# Mutating a nanobody against a glyoxalase-family protein

The target is a glyoxalase/fosfomycin resistance/dioxygenase domain-containing protein from Kiritimatiellaceae bacterium.

Target sequence: MKTMKKLSPMIPSTNMGMTKDFLVQSLGFSVVMDTPDYIITTIEGNDLHVVPSLSESPNEVSIYLEVYDVEEAWALYQRSHQKSDKVKPPFLQPYGMREFHVIIPYTNCLIFVGQKK

Starting nanobody, numbered sequentially along the chain: QVQLQESGGGLVQPGGSLRLSCAASGLRFWVYAFGWFRQAPGKEREFVAMISNIGGLTDYADSVKGRFTISRDNGKNTVYLQMDSLKPEDTAVYYCAADFPGGYGRYKPEDYDSWGQGTQVTVSS

Modelled complex:
């Protein structure tokens, strides 16, 4: 008997539209729902929800996005027009993942984009 | 953009201890990895210790393993270097450095984006 259907992170944003644009253009997400109060994005069945922040200082959160090919994800980011702060190329971590780290604009979310090696 | 200021240096006898602090100001302290480097007169800046942003993963130069401990307090936006069993060869200016967005395995000065002004540590009898 299954009791769980889906787990979807919700991140607060101080600029919902710009956060959505970054997720779509720079990380390859698609929009499922886009309203002033709630945005749902998805990438290959993995949802990320964006909600309005009630604070100028949103809570810190980290999300790990495990990808099949981190070099392809990096290439998409590099050719995108929507950039975050300084983003360094993928690097091998001691826990066996090759990954890069990106702050999602207008949020306090550090997303790890990584591939098991 | 983070601004770094070291403190806690001074004169200490061999075998003594010091605790260096690196106060960071700016946005999003929690996303930075930090390193400590040191530079003796006439020598290049050398790696001492690093601490990652997530998980607090640490690494140390072989010359200081077991004697030095790097730590961070995200609530106080401060990085520490506890230096125990100090030796004359530890005499140097110690620099705090920040890597954005941080990661593990950043051992070279070129890997770090921001630097403090340094604090002098002198180990002498």
């Amino acid at each position: 008997m299954k009791t769980m259907k889906k787990l979807s992170p919700m991140i607060p944003s101080t600029n919902m539209g710009m956060t959505k644009d970054f997720l779509v253009q720079s990380l390859g997400f698609s929009v499922v729902m886009d309203t002033p109060d709630y945005i749902i994005t998805t990438i290959e069945g993995n949802d990320l929800h964006v909600v309005p922040s009630l604070s100028e200082s949103p809570n810190e959160v980290s999300i790990y996005l495990e990808v099949y090919d981190v070099e392809e994800a990096w290439a998409l980011y590099q050719r995108s027009h929507q950039k975050s702060d300084k983003v360094k190329p993928p690097f091998l971590q001691p826990y066996g993942m090759r990954e890069f780290h990106v702050i999602i604009p207008y949020t306090n979310c550090l997303i790890f984009v990584g591939q098991k090696k | 953009q983070v601004q770094l200021q070291e403190s806690g240096g001074g004169l200490v006898q061999p075998g003594g201890s010091l605790r260096l602090s690196c106060a960071a100001s700016g946005l999003r302290f929690w996303v930075y990895a930090f390193g400590w480097f040191r530079q003796a007169p006439g020598k290049e800046r050398e790696f001492v210790a690093m601490i990652s942003n997530i998980g607090g993963l640490t690494d140390y130069a072989d010359s200081v393993k077991g004697r030095f401990t790097i730590s961070r307090d995200n609530g106080k936006n401060t990085v520490y270097l506890q230096m125990d069993s100090l030796k004359p060869e530890d005499t140097a200016v110690y620099y705090c450095a920040a890597d954005f967005p941080g990661g593990y395995g950043r051992y070279k000065p070129e890997d770090y984006d921001s630097w403090g002004q340094g604090t002098q540590v002198t180990v002498s009898s």

All structures and binding outcomes here are computed, not measured.

## CDR3 and the strand around target H101

The starting nanobody is our first reference. In CDR3, P101 rests on target V87 and H101, while Y104 touches target P94 and makes a backbone hydrogen bond to Q93. If we make P101L/Y104M, do we lose affinity?

Prediction: No, we gain it, and this candidate becomes the reference. M104 preserves the tyrosine's contacts. L101 additionally reaches target I103 and forms a backbone hydrogen bond to H101, while binder G102 loses its own. Leucine's longer side chain and free backbone NH may explain the gain, though the mutations are not separated.

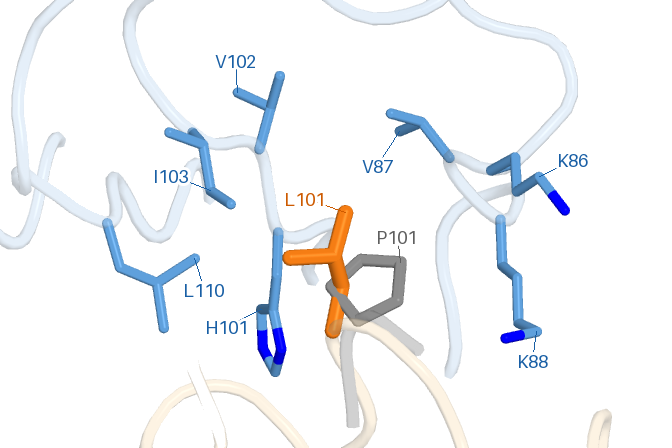
P101L near target V87, H101 and I103, with the old side chain gray, the new one orange and target residues blue. Here and below, any dashes link polar atoms that lie close in one sampled model; a bond that most other predictions lack is treated as absent in the text.

Binder D99 forms a salt bridge with target K88, and G102 just grazes target H101. Could D99P/G102N cost the binder some of its grip?

Prediction: Yes, the grip loosens greatly, and no reliable complex emerges. Proline removes the charge pairing and asparagine restricts a flexible glycine position, so either could be responsible.

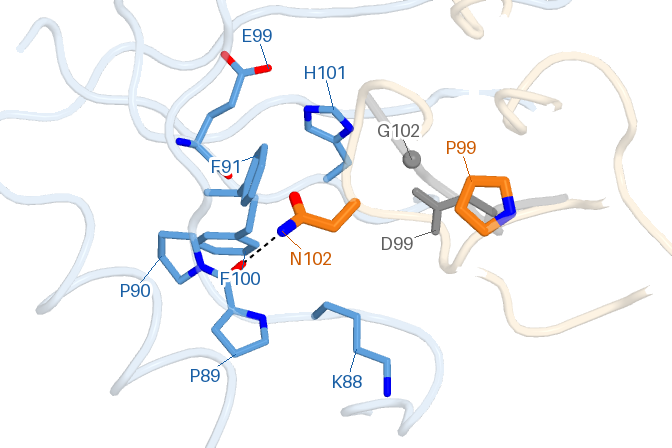
D99P/G102N near target K88, F91 and H101.

## Contacts across the three CDRs

In CDR1, R28 lies against target I103 and hydrogen-bonds to N108 and the T107 backbone. Binder D99 pairs with target K88, while F100 touches K86 and I103 and makes a backbone hydrogen bond to K88. Is R28W/D99W/F100K favourable or unfavourable for binding?

Prediction: Strongly unfavourable, with no dependable placement on the target. Plausibly, the tryptophans give up useful polar contacts, and K100 brings positive charge toward the target's lysines.

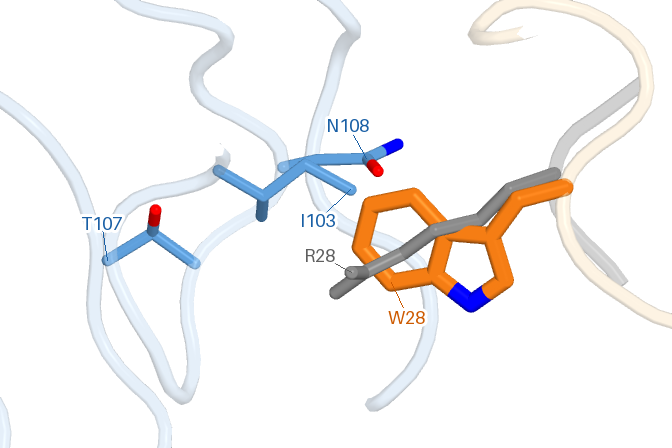
R28W, laid onto the earlier design's pose, near target I103, T107 and N108.

Binder R28 meets target I103, T107 and N108, whereas G55 in CDR2 has no lasting contact. What would you expect R28K/G55I to do to binding strength, if anything?

Prediction: Probably nothing, so the reference stays. K28 keeps target I103 and N108 but loses T107, and I55 reaches Y95 and F112. Other contacts slip, including binder I54 against target L110, perhaps cancelling the benefit of the added hydrophobic surface.

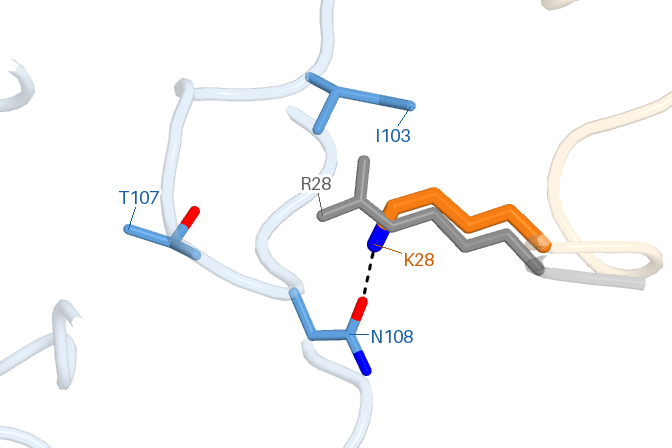
R28K near target I103, T107 and N108.

Binder L57 in CDR2 touches target Y95, L101 sits on V87, H101 and I103, and R106 in CDR3 lies along F91. Is L57F/L101P/R106L worth making?

Prediction: Probably not; binding is expected to fall sharply, and the pose becomes uncertain. Proline cannot donate leucine's backbone hydrogen bond, but the starting design docks with P101, so the other mutations probably contribute.

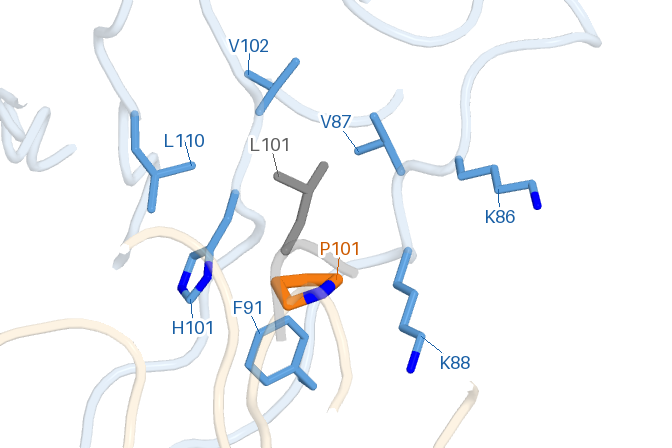
L101P near target V87, K88 and H101.

W30 in CDR1 covers target E60, N108 and L110 and hydrogen-bonds to N108. D111 in CDR3 only brushes target K88. If we make W30L/D111A, do we lose affinity?

Prediction: Yes, affinity falls steeply, leaving no convincing bound structure. Leucine lacks tryptophan's broad ring and hydrogen-bond donor, a likely cause, though removing an acid near K88 could also matter.

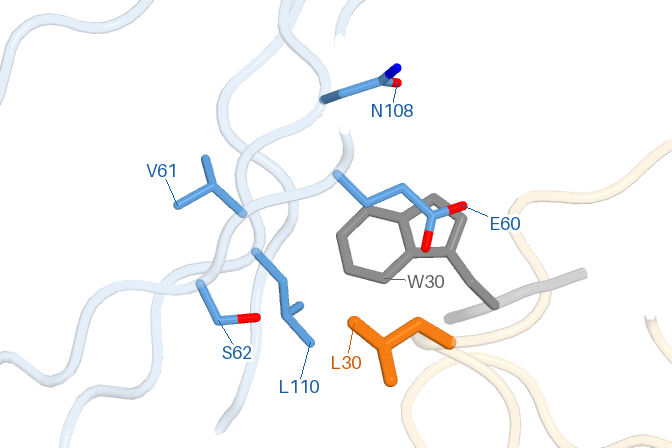
W30L near target E60, N108 and L110.

## Around target K86, K88 and I103

Binder F100 contacts target K86 and I103 and the K88 region through a backbone hydrogen bond, while R106 touches target F91. Could F100Y/R106Y cost the binder some grip?

Prediction: Yes, the grip plainly loosens. Y106 contacts target K88 and F91, but Y100 retains only K86. The added hydroxyl may suit the greasy surface of I103 poorly, although Y106 could share the blame.

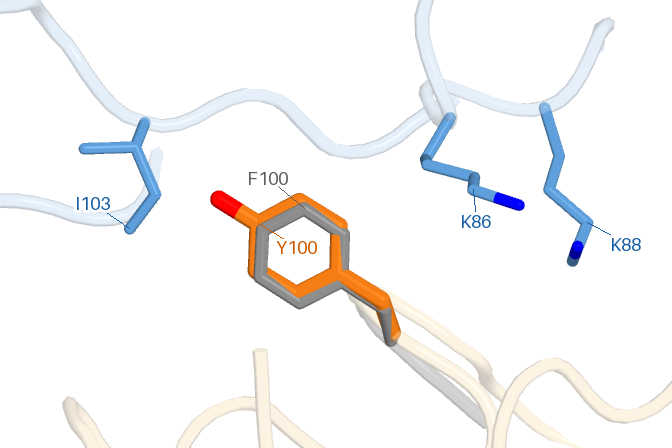
F100Y near target K86, K88 and I103.

Binder R28 reaches target I103, T107 and N108, and D99 pairs with target K88. Is R28A/D99Y favourable or unfavourable?

Prediction: Very unfavourable, and the binder has no well-defined pose. Alanine cannot make arginine's side-chain hydrogen bonds, and tyrosine cannot form the salt bridge. The repeated losses when D99 changes suggest its charge matters, though it never changes alone.

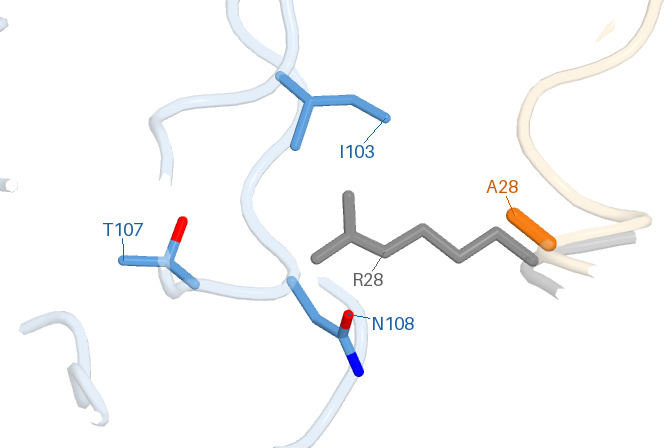
R28A near target I103, T107 and N108.

Binder L101 nestles against target V87, H101 and I103, and R106 against F91. What would you expect L101F/R106N to do to binding strength?

Prediction: Probably weaken it greatly; the complex cannot be modelled with confidence. A rigid phenyl ring may fit leucine's site badly, and asparagine may be too short to reach target F91.

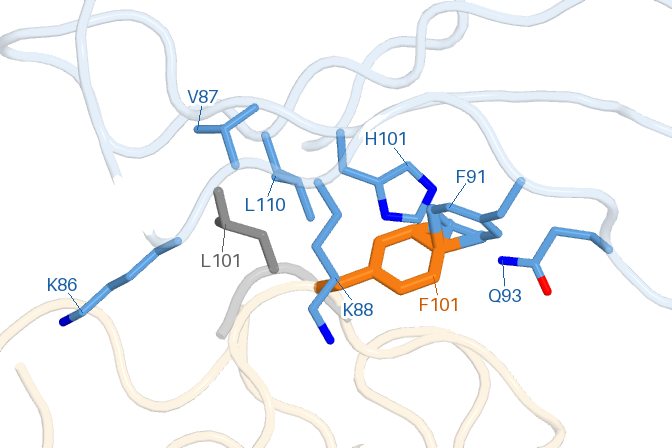
L101F near target V87, F91 and H101.

Together, binder F100 and L101 cover target K86, V87, H101 and I103. Is F100L/L101G worth making?

Prediction: Probably not; a large fall in binding is expected, without a trustworthy pose. Both side chains shrink, which presumably uncovers the hydrophobic patch at target V87 and I103.

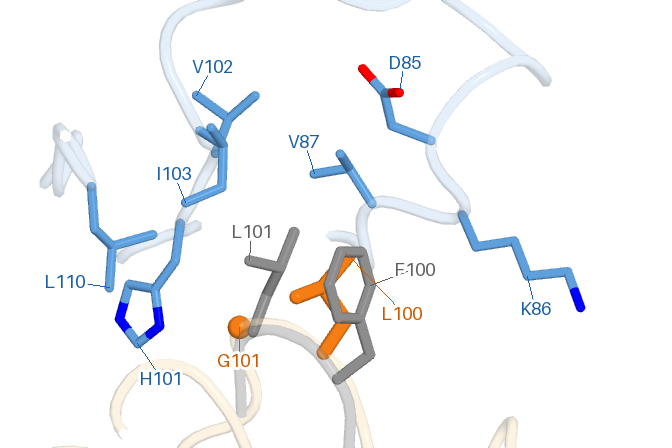
F100L/L101G near target K86, V87 and I103.

Binder L101 again starts on target V87, H101 and I103, and R106 on F91. If we make L101V/R106V, do we lose affinity?

Prediction: Yes, a great deal, and no credible docking remains. Valine is hydrophobic but short and branched near the backbone, so reach or loop shape may suffer at either position.

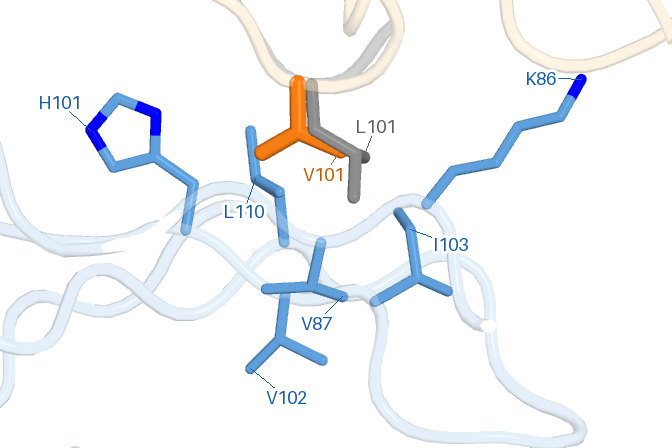
L101V near target V87, H101 and I103.

In CDR3, G103 makes only glancing contact with target F91, Q93 and H101, as D111 does with K88. Could G103Y/D111E cost the binder some grip?

Prediction: No, the grip tightens, and this candidate becomes the reference. Y103 settles against target Q93, Y95 and F112. E111 gains a backbone hydrogen bond to target K88 as binder F100 loses its own, and G102 regains its bond to target H101. The ring probably fills space that glycine leaves empty, though E111 may also help.

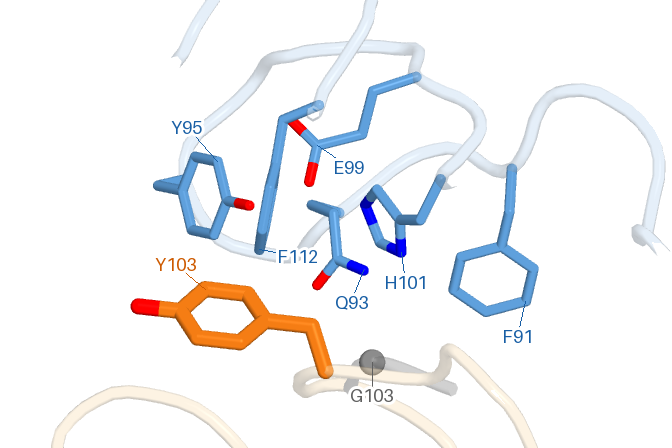
G103Y near target Q93, Y95 and F112.

## Around target E60, L110 and F112

I54 in CDR2 rests on target L110 and F112, and binder G102 makes a backbone hydrogen bond to target H101. Is I54L/G102D favourable or unfavourable?

Prediction: Heavily unfavourable, with the binding mode left uncertain. Leucine alters the branching at 54, but the result also echoes the G102N candidate, hinting that position 102 has little room for a side chain.

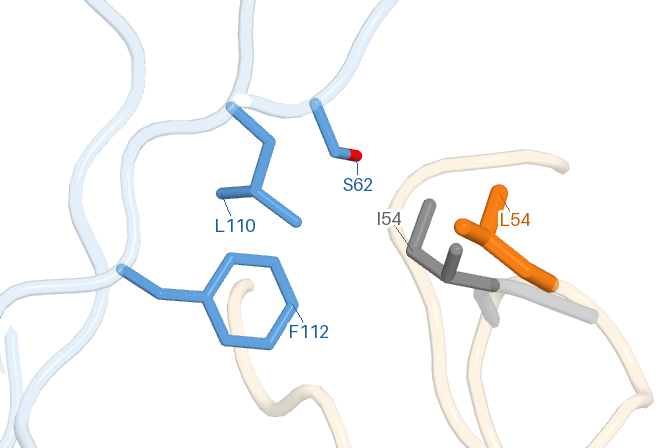
I54L near target S62, L110 and F112.

Binder W30 covers target E60, N108 and L110, and Y103 lies on Q93, Y95 and F112. What would you expect W30R/Y103T to do to binding strength?

Prediction: Probably weaken it severely, and no reliable pose is found. Removing large aromatic rings from separate patches likely sacrifices too much packing.

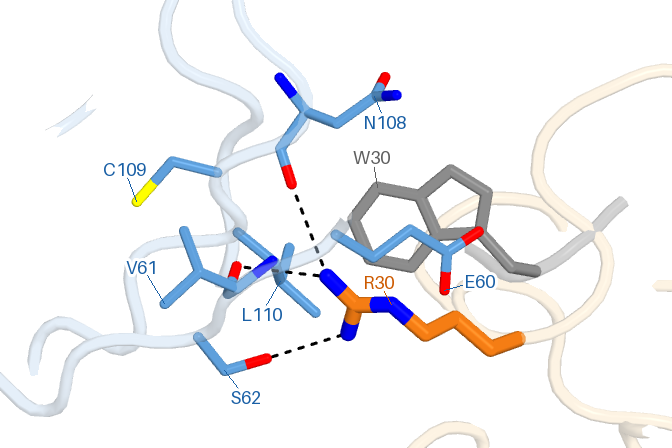
W30R near target E60, N108 and L110.

Binder W30 spans target E60, N108 and L110, while F100 now leans on K86. Is W30Y/F100E worth making?

Prediction: Probably not; binding is expected to drop sharply. Y30 keeps target E60 and N108 but misses L110. E100 touches K86 and makes a backbone hydrogen bond to K88, without a salt bridge. Reduced hydrophobic cover may contribute, but these modest contact changes do not explain so large a loss.

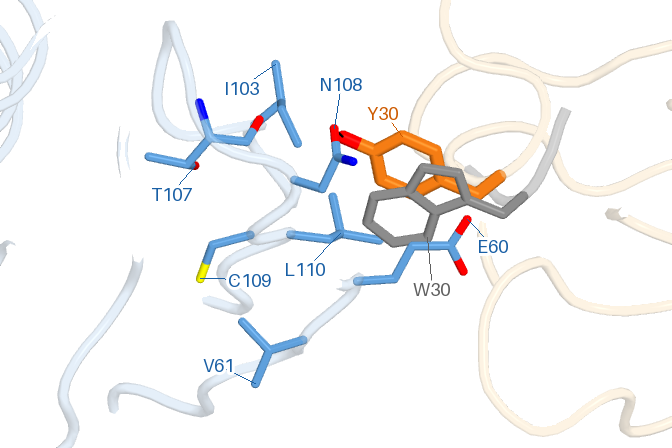
W30Y near target E60, N108 and L110.

Binder R28 now only skims target I103, T107 and N108. I54 touches target L110 and F112, and G55 has no stable partner. If we make R28K/I54A/G55I, do we lose affinity?

Prediction: No, we gain it, and this candidate becomes the reference. K28 hydrogen-bonds to target N108 and the T107 backbone, A54 keeps F112, and I55 reaches Y95 and F112. Binder N53 now hydrogen-bonds to target H101, while L101 and G102 lose their bonds to it. Since R28K/G55I looked neutral earlier, alanine may make room for I55, but the reference has also acquired Y103 and E111 since then.

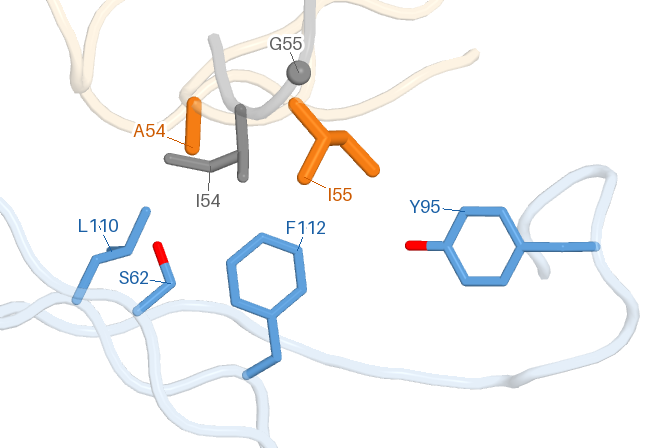
I54A/G55I near target Y95, L110 and F112.

Binder W30 contacts target E60, V61, N108 and L110 and hydrogen-bonds to N108, while L57 touches Y95. Could W30R/L57Y cost the binder some grip?

Prediction: Yes, the grip plainly loosens, so the reference stays. R30 forms a salt bridge with target E60 and hydrogen bonds to S62 and the V61 backbone, but gives up N108 and L110. Y57 touches target P94 as well as Y95. The new polar contacts apparently fail to replace tryptophan's packing, although Y57 is not tested alone.

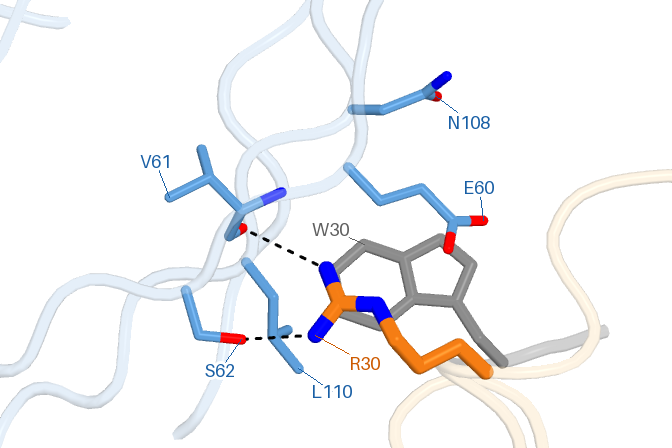
W30R near target E60, V61 and S62.

## What the target wants from a binder

The best design carries R28K/I54A/G55I/P101L/G103Y/Y104M/D111E. It is predicted to bind far better than the starting nanobody, with a confidently modelled interface.

Its sequence: QVQLQESGGGLVQPGGSLRLSCAASGLKFWVYAFGWFRQAPGKEREFVAMISNAIGLTDYADSVKGRFTISRDNGKNTVYLQMDSLKPEDTAVYYCAADFLGYMGRYKPEEYDSWGQGTQVTVSS

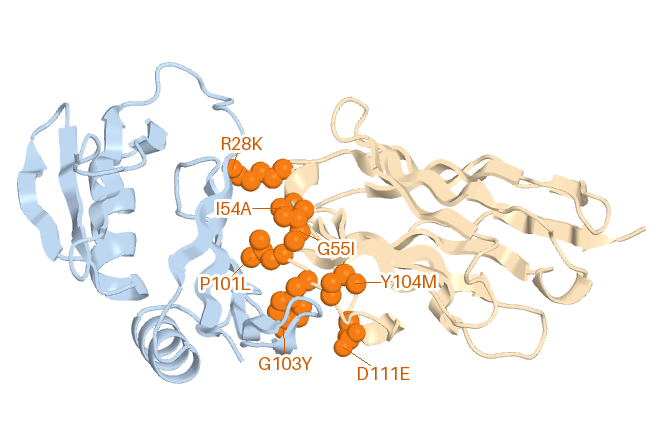
The final complex, with the target pale blue, the binder pale orange and side chains that differ from the start as orange spheres.

The predictions favour broad hydrophobic cover supported by polar contacts, though every candidate combines mutations, so individual preferences are inferred.

In CDR1, they favour tryptophan at 30 across target E60, V61, N108 and L110, with V31 on I103 and L110. Position 28 suits a long hydrogen-bond donor, such as lysine, reaching target T107 and N108. In CDR2, they favour a small residue at 54 beside isoleucine at 55, which joins L57 on target Y95 and also covers F112.

In CDR3, they favour aspartate at 99 opposite target K88, phenylalanine at 100 on K86 and I103, and leucine at 101 on V87 and I103. Glycine at 102 leads into tyrosine at 103, which in the final model lies against target K88, F91, Q93 and H101 and hydrogen-bonds to the P89 backbone. Methionine serves at 104, against target P94.

The predictions argue against removing the charge at binder position 99, adding a side chain at 102, or replacing W30, F100 or L101. Every candidate that replaces R106 also fares worse, even though this arginine sits near the like charge of target K88.